Changes to a minibinder against DOCK8

The target is the C2 DOCK-type domain of human Dedicator of cytokinesis protein 8 (DOCK8).

Target sequence: RNLLYVYPQRLNFVNKLASARNITIKIQFMCGEDASNAMPVIFGKSSGPEFLQEVYTAVTYHNKSPDFYEEVKIKLPAKLTVNHHLLFTFYHISCQQKQGASVETLLGYSWLPILLNERLQTGSYCLPVALEKLPPNYSMHSAEKVPLQNPPIKWAEGHKGVFNIEVQAV

Starting binder sequence: GDDDDDDDRRRRRRRRFARFLIEELGVSPERAFDFVQTVDIDEFLFLYRIDIERGNRFDFDNVYRNR

Here is the predicted structure of the unmutated complex.
């Protein structure tokens, strides 16, 4: 298996920010959980670098439950490990003219381990969204079955799956 | 007066923006003229620039659908 195709499809939750309706997703292929662990393995667009450490979905306009139509093509490392996972970071894009305000407001995270129980994770998933910073070792577990943390992970929609994706390996 | 000048400025800005939509983004004149009546032009252009800077293809149909 040389290639992974990732298709974000739909985000189905209402966050607490009433104005959070210009949504984009940062997508990274990780080996480890540090920000520096985003691998430069995502194929770029024809007019830019061949490989990227991250990509963003097109910003969806005025939609709190957006659909996505992106295809993210990833070059798989020759040896997959339990440290490899997909990380999705959800942002609201603020068009505020206020100085010093961040353009991006974090809405939450989802993730998908590439290997679970020695099996490559492909197919359709409906992932939960964690609203705040992820705990250490989150990536060793599926987002649905991550052990109780102290403090507990705060989940959108009570830990229900809210983010639909499809993953295919070629 | 000042009110008339402001109306003229807003009307000119909407016309320029409709032209941008038609010429640069390939939007039909019917949709462009409809969209400019309700759009926040500054917000649209800000989001458009973010998509362009990230190498994304801008999806006008999605924006128009949710106007």
């Amino acid at each position: 298996r040389n290639l992974l195709y990732v298709y974000p499809q739909r985000l189905n939750f209402v966050n607490k920010l009433a104005s959070a309706r210009n949504i984009t997703i940062k997508i990274q292929f990780m080996c480890g959980e540090d920000a520096s662990n985003a691998m430069p393995v995502i194929f770029g667009k024809s007019s830019g670098p061949e490989f990227l450490q991250e990509v963003y979905t097109a910003v969806t306009y005025h939609n709190k439950s957006p659909d996505f139509y992106e295809e993210v093509k990833i070059k798989l490392p020759a040896k997959l490990t339990v440290n490899h996972h997909l990380l999705f970071t959800f942002y609201h894009i603020s068009c505020q003219q206020k100085q010093g305000a961040s353009v991006e407001t974090l809405l939450g995270y989802s993730w998908l381990p590439i290997l679970l129980n020695e099996r490559l994770q492909t197919g359709s998933y409906c992932l939960p969204v964690a609203l705040e910073k992820l705990p250490p070792n989150y990536s060793m577990h599926s987002a649905e079955k991550v052990p109780l943390q102290n403090p507990p992970i705060k989940w959108a929609e009570g830990h229900k799956g809210v983010f639909n994706i499809e993953v295919q390996a070629v | 007066g000042d009110d008339d000048d402001d109306d003229d400025r807003r009307r000119r800005r909407r016309r320029r923006f409709a032209r941008f939509l038609i010429e640069e983004l390939g939007v039909s004149p019917e949709r462009a003229f409809d969209f400019v009546q309700t759009v926040d032009i500054d917000e649209f252009l800000f989001l458009y620039r973010i998509d362009i800077e990230r190498g994304n293809r801008f999806d006008f149909d999605n924006v128009y659908r949710n106007r």

All structures and outcomes here are computed, and none has been confirmed by experiment.

1. Should we worry that E43T, N62T and N66Q together might harm the starting binder, our first baseline? Prediction: Yes, binding is expected to worsen greatly. In helix 3, binder E43 hydrogen-bonds to target N22 and H62. In helix 4, binder N66 bonds to the backbone of target Y61, while binder N62 only grazes the surface. The variant cannot be placed reliably. Lost hydrogen bonds are a plausible cause, but no change is tested alone.

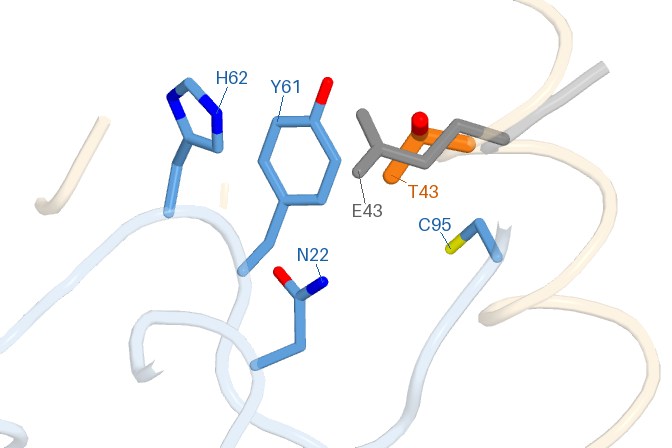
E43T is shown with target N22, Y61, H62 and C95, with the old side chain gray, the new one orange and target residues blue. Each close-up shows one of several predicted models, with close polar atoms joined by dashes; a bond that most other predictions lack is treated as absent in the text.

2. Is F35I with F46L a gain, a loss or neutral for binding? Prediction: A loss. Binder position 35, in helix 2, makes no lasting contact in either form. In helix 3, binder F46 rests against target I93, C95 and V103, whereas leucine meets target C95, K98 and S102. Binder N56 also loses touch with target T57 and A58. Either change could be responsible.

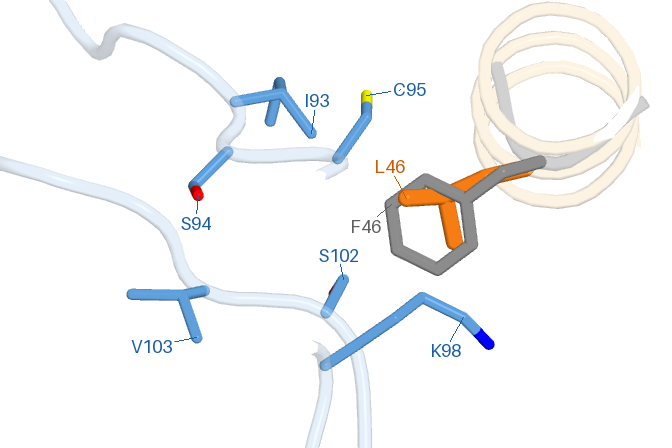
F46L is shown with target I93, S94, C95, K98, S102 and V103.

3. Are R54T, V63W and N66L together a help, a hindrance or neither? Prediction: A large hindrance, leaving no dependable bound arrangement. Binder R54, in helix 3, lies against target Y56 and forms a salt bridge with target E104. Binder V63 and N66 both meet target Y61. Threonine removes the charge, tryptophan adds bulk and leucine has no side-chain hydrogen-bonding group, any of which might matter.

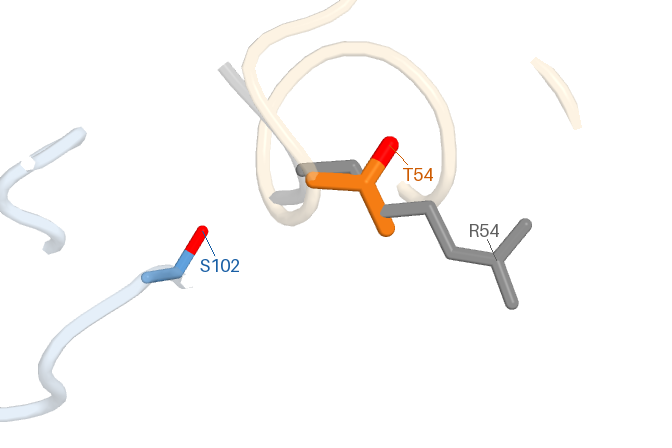
R54T is shown with target S102, the old binder overlaid on the new pose.

4. Is the binder worse than the baseline after L47M and N62M? Prediction: No, it binds about the same, and the baseline stays. At binder position 47, in helix 3, methionine keeps leucine's contacts with target N22 and Y61 and trades target I93 for V59, as seems reasonable for a similarly hydrophobic side chain. Binder M62 settles against target T60 and Y61 without evident net benefit.

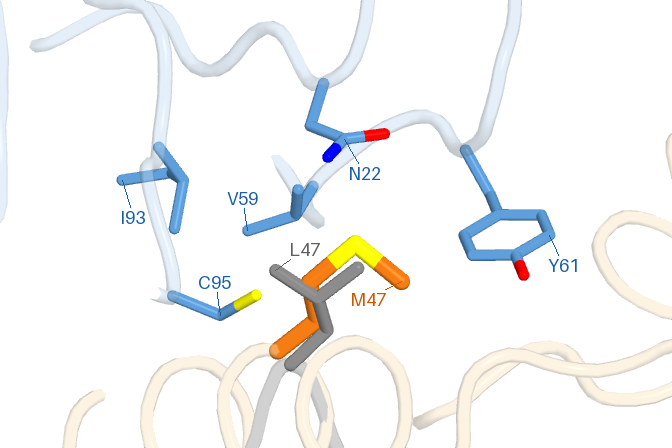
L47M is shown with target N22, V59, Y61, I93 and C95.

5. Do F46A and D51N, both in helix 3, reduce the binder's hold? Prediction: No, the modelled hold becomes firmer, and this variant becomes the baseline. Alanine keeps contact with target C95 but gives up target I93 and V103. Asparagine, like aspartate, touches target A58 and V59 and hydrogen-bonds to the latter's backbone. The contacts do not explain the gain, and this variant cannot separate reduced bulk from removed charge.

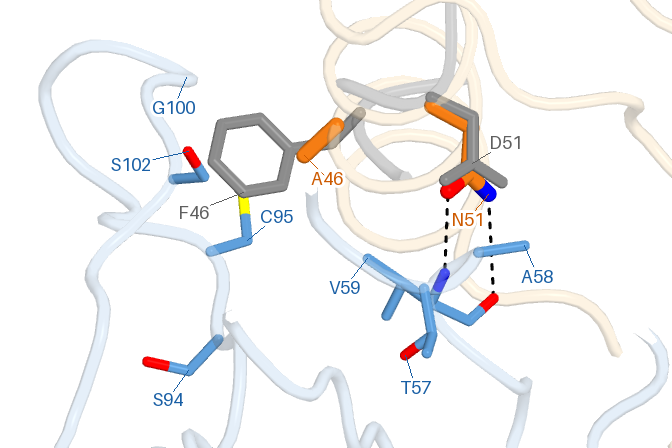
D51N and F46A are shown with target T57, A58, V59, S94, C95, G100 and S102.

6. What happens to binding if we introduce R54Q? Prediction: Binding decreases. Glutamine still lies against target Y56 but, being neutral, cannot form the salt bridge with target E104. Binder N66 also loses its hydrogen bond to target Y61, although binder F35, V39 and D40 gain contact there. The missing charge pair is a likely cause.

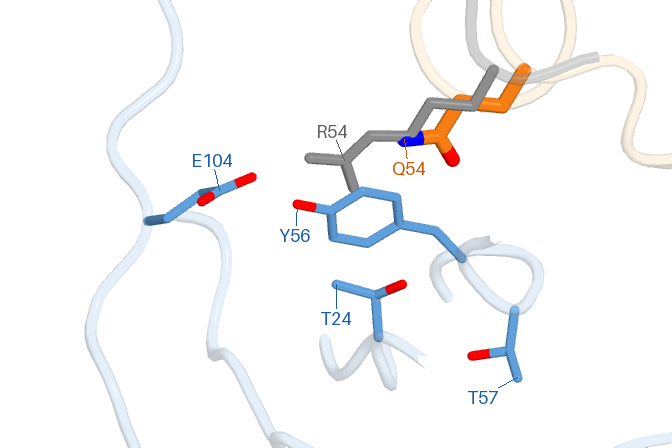
R54Q is shown with target T24, Y56, T57 and E104.

7. Is there reason to fear that R54L might damage binding? Prediction: Yes, binding is expected to worsen sharply, and the binder finds no convincing placement. Leucine offers hydrophobic surface but lacks both arginine's reach and its charge. This suggests that a nonpolar partner for target Y56 is not enough without the salt bridge to target E104.

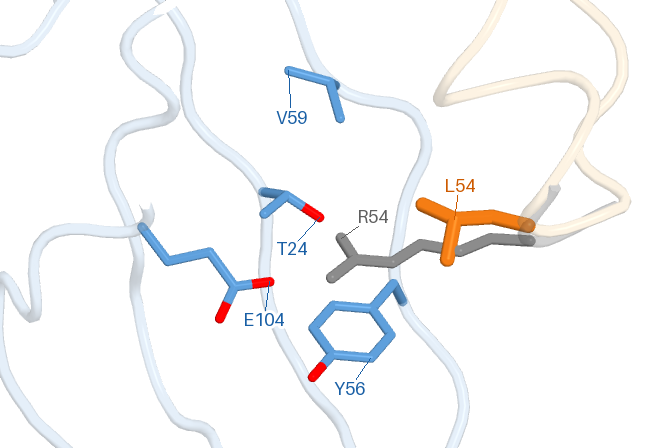
R54L is shown with target T24, Y56, V59 and E104.

8. Does N51S count as a gain, a loss or neutral? Prediction: Neutral, so it is not kept. The shorter serine gives up asparagine's contacts with target A58 and V59, including the hydrogen bond. Meanwhile, binder A46 gains a backbone hydrogen bond with target G100 and sits against target G100 and S102, which may compensate.

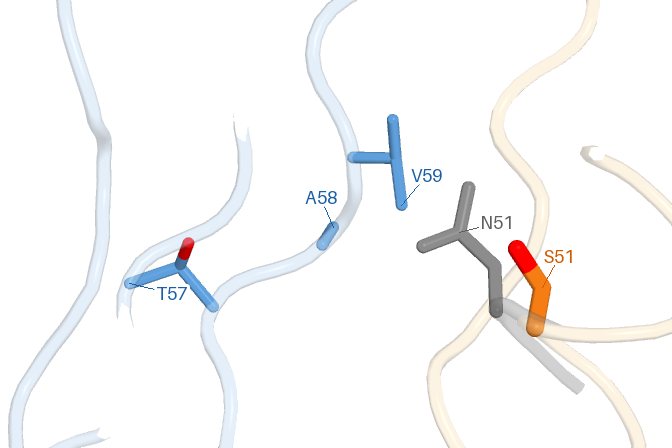
N51S is shown with target T57, A58 and V59.

9. What is the verdict on N51L with R54M: help, hindrance or neither? Prediction: A severe hindrance. The binder shifts, with leucine against target V59 and I93 and methionine against target I93 and E104. The salt bridge and the hydrogen bond to target V59 both disappear. The result fits a need for charge at binder position 54, though N51L may contribute.

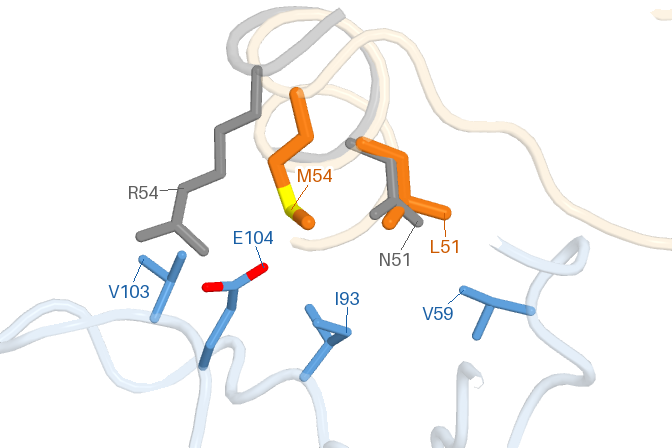
R54M and N51L are shown with target V59, I93, V103 and E104, the old binder overlaid on the new pose.

10. Does N56S make a poorer binder than the baseline? Prediction: No, it binds about as well, and the baseline stands. In the loop after binder helix 3, serine retains asparagine's contact with target A58 but loses its hydrogen bond to the backbone of target Y56. That bond appears dispensable, or is offset as binder F35 reaches target Y61.

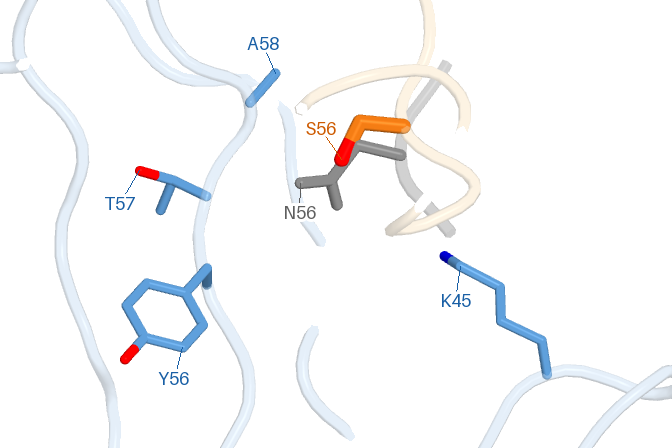
N56S is shown with target K45, Y56, T57 and A58.

11. Does N62D loosen the binder's grip? Prediction: No, the computed grip tightens, and the change joins the baseline. Neither asparagine nor aspartate makes a persistent target contact from this helix 4 position, so the contacts offer no explanation. A longer-range effect of the added negative charge is possible.

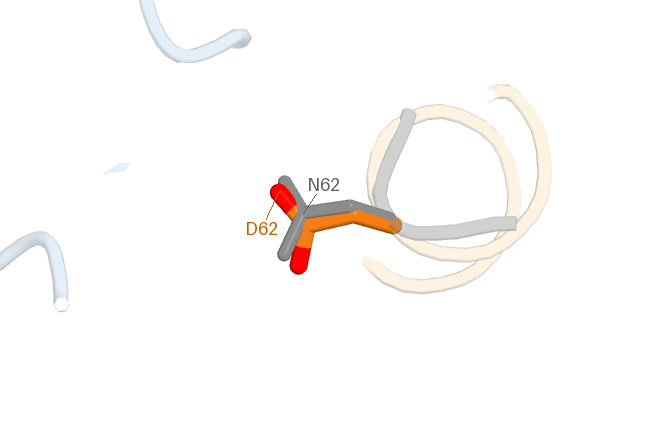
N62D is shown with no target residue near enough to draw.

12. Suppose we introduce E43F and R54W: how does binding respond? Prediction: It falls steeply, and no trustworthy complex emerges. Phenylalanine cannot reproduce glutamate's hydrogen bonds to target N22 and H62, and tryptophan cannot form a salt bridge with target E104. Both rings may also crowd the interface, but their effects cannot be separated.

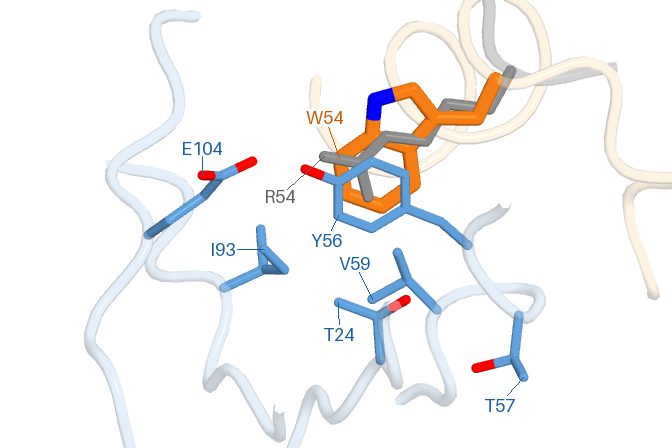
R54W is shown with target T24, Y56, T57, V59, I93 and E104.

13. Should we be concerned that A46M might spoil binding? Prediction: No, it seems to leave binding alone, and alanine stays. Methionine extends beyond target C95 to target I93, S94 and S102, while binder N56 loses its hydrogen bonds to the backbone of target Y56 and T57. The extra packing may be worth little, or may be cancelled by those losses.

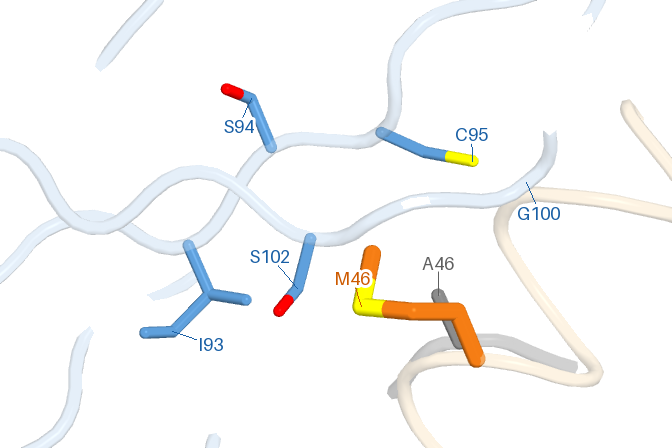
A46M is shown with target I93, S94, C95, G100 and S102.

14. Which label suits A46S: gain, loss or neutral? Prediction: Neutral, leaving the baseline as it is. Serine touches target C95 just as alanine does. The two are close in size, and this spot apparently accepts a hydroxyl group without rewarding it.

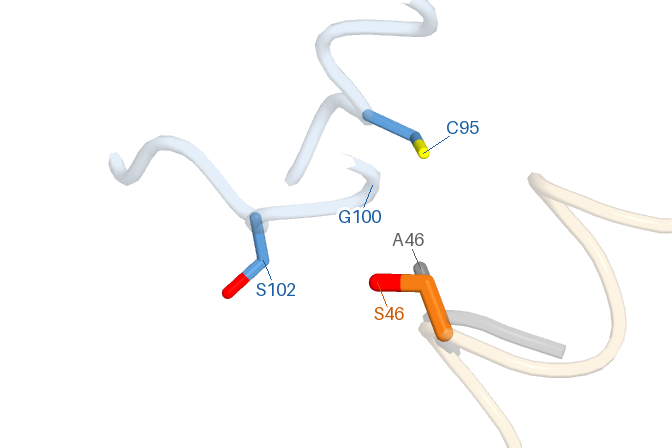
A46S is shown with target C95, G100 and S102.

15. Does D42K help binding, hinder it or do neither? Prediction: It hinders slightly. Binder D42, in helix 3, only brushes target C95, and lysine only brushes target C95 and Q96. Nearby, binder E43 replaces A46 against target C95, and binder N66 loses packing against target Y61. The charge reversal may therefore act indirectly.

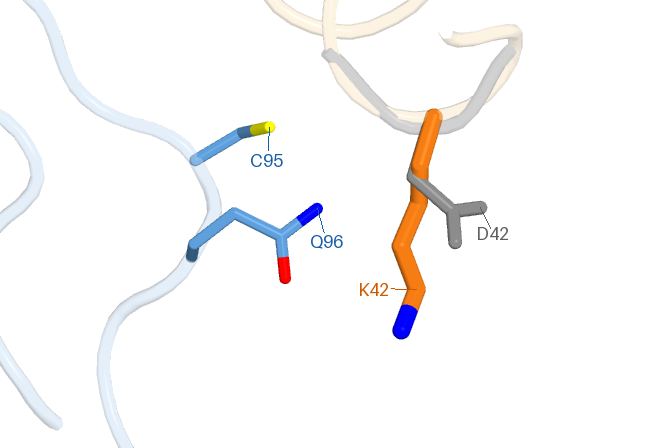
D42K is shown with target C95 and Q96.

16. Is binding weaker than the baseline's after N51D? Prediction: No, it is about the same, and asparagine stays. The restored aspartate touches target A58 and V59 and keeps a hydrogen bond to the latter's backbone. This points to F46A as the likelier source of the gain in variant 5, although the binder now also carries N62D.

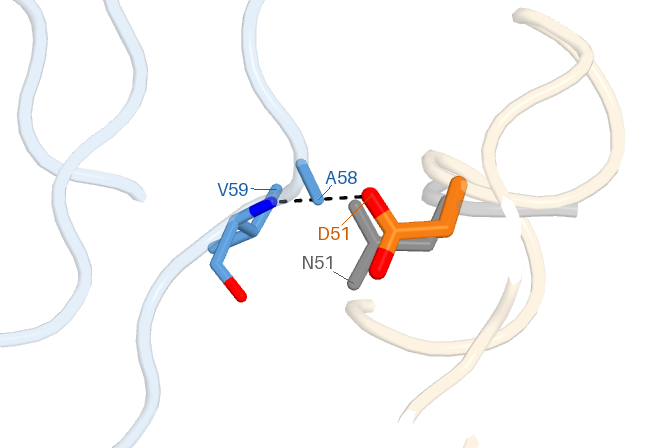
N51D is shown with target A58 and V59.

17. What becomes of binding with D2G, D5G and V63A? Prediction: Binding increases, and all three changes enter the baseline. Binder positions 2 and 5, in the opening loop and helix 1, have no stable target contact before or after. Binder A63 touches target Y61 as valine does, and binder D40, E43 and F44 gain contacts with that tyrosine while binder N66 loses its packing there. The smaller alanine may let the ring settle in, but no single change can be credited.

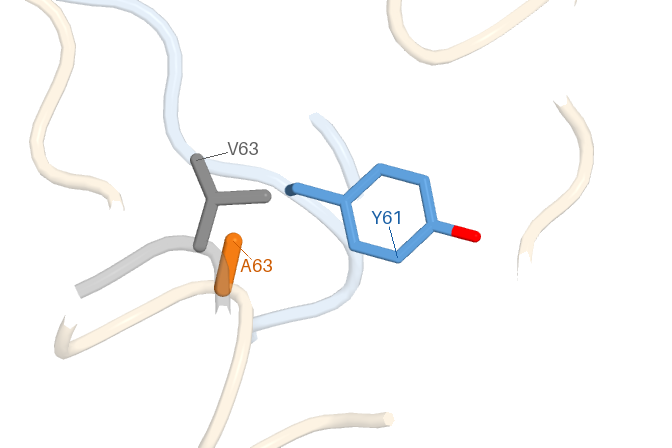
V63A is shown with target Y61.

The best design is variant 17, which carries D2G, D5G, F46A, D51N, N62D and V63A. It is predicted to bind far better than the starting binder, with a confidently modelled interface.

Final binder sequence: GGDDGDDDRRRRRRRRFARFLIEELGVSPERAFDFVQTVDIDEFLALYRINIERGNRFDFDDAYRNR

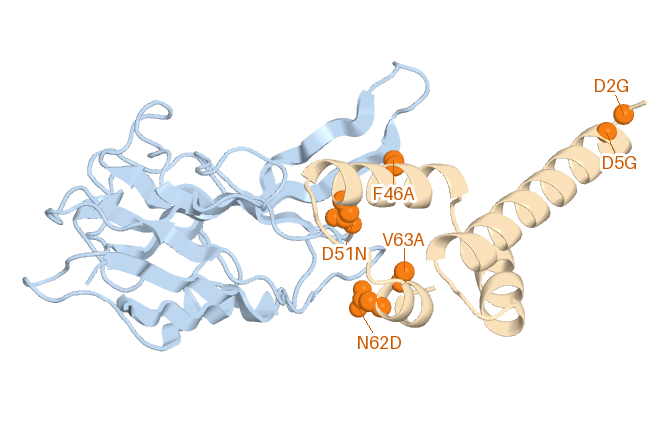
The whole final complex is shown with the target pale blue, the binder pale orange and side chains that differ from the start as orange spheres.

The predictions favor a binder that lays helix 3 along the target and surrounds target Y61. The clearest preference is for arginine at binder position 54, pairing with target E104 and resting against target Y56. Every variant that replaces it fares worse. Glutamate at binder position 43, bonding to target N22 and H62, and asparagine at 66, bonding to the backbone of target Y61, also look worth keeping, although neither is changed alone.

Around target Y61, the favored design places hydrophobic binder residues F35, V39, F44, L47 and a small A63, with a hydrogen bond from the backbone of binder D40. Aspartate is favored at binder position 62, and in the final complex it hydrogen-bonds to target N63. A small side chain suffices at binder position 46, facing target C95, though methionine is tolerated. Binder positions 51 and 56 accept small polar residues.

The predictions argue chiefly against neutral replacements for binder R54 and against combinations that strip out the polar contacts of binder E43 or N66. More mildly, they disfavor lysine at binder position 42.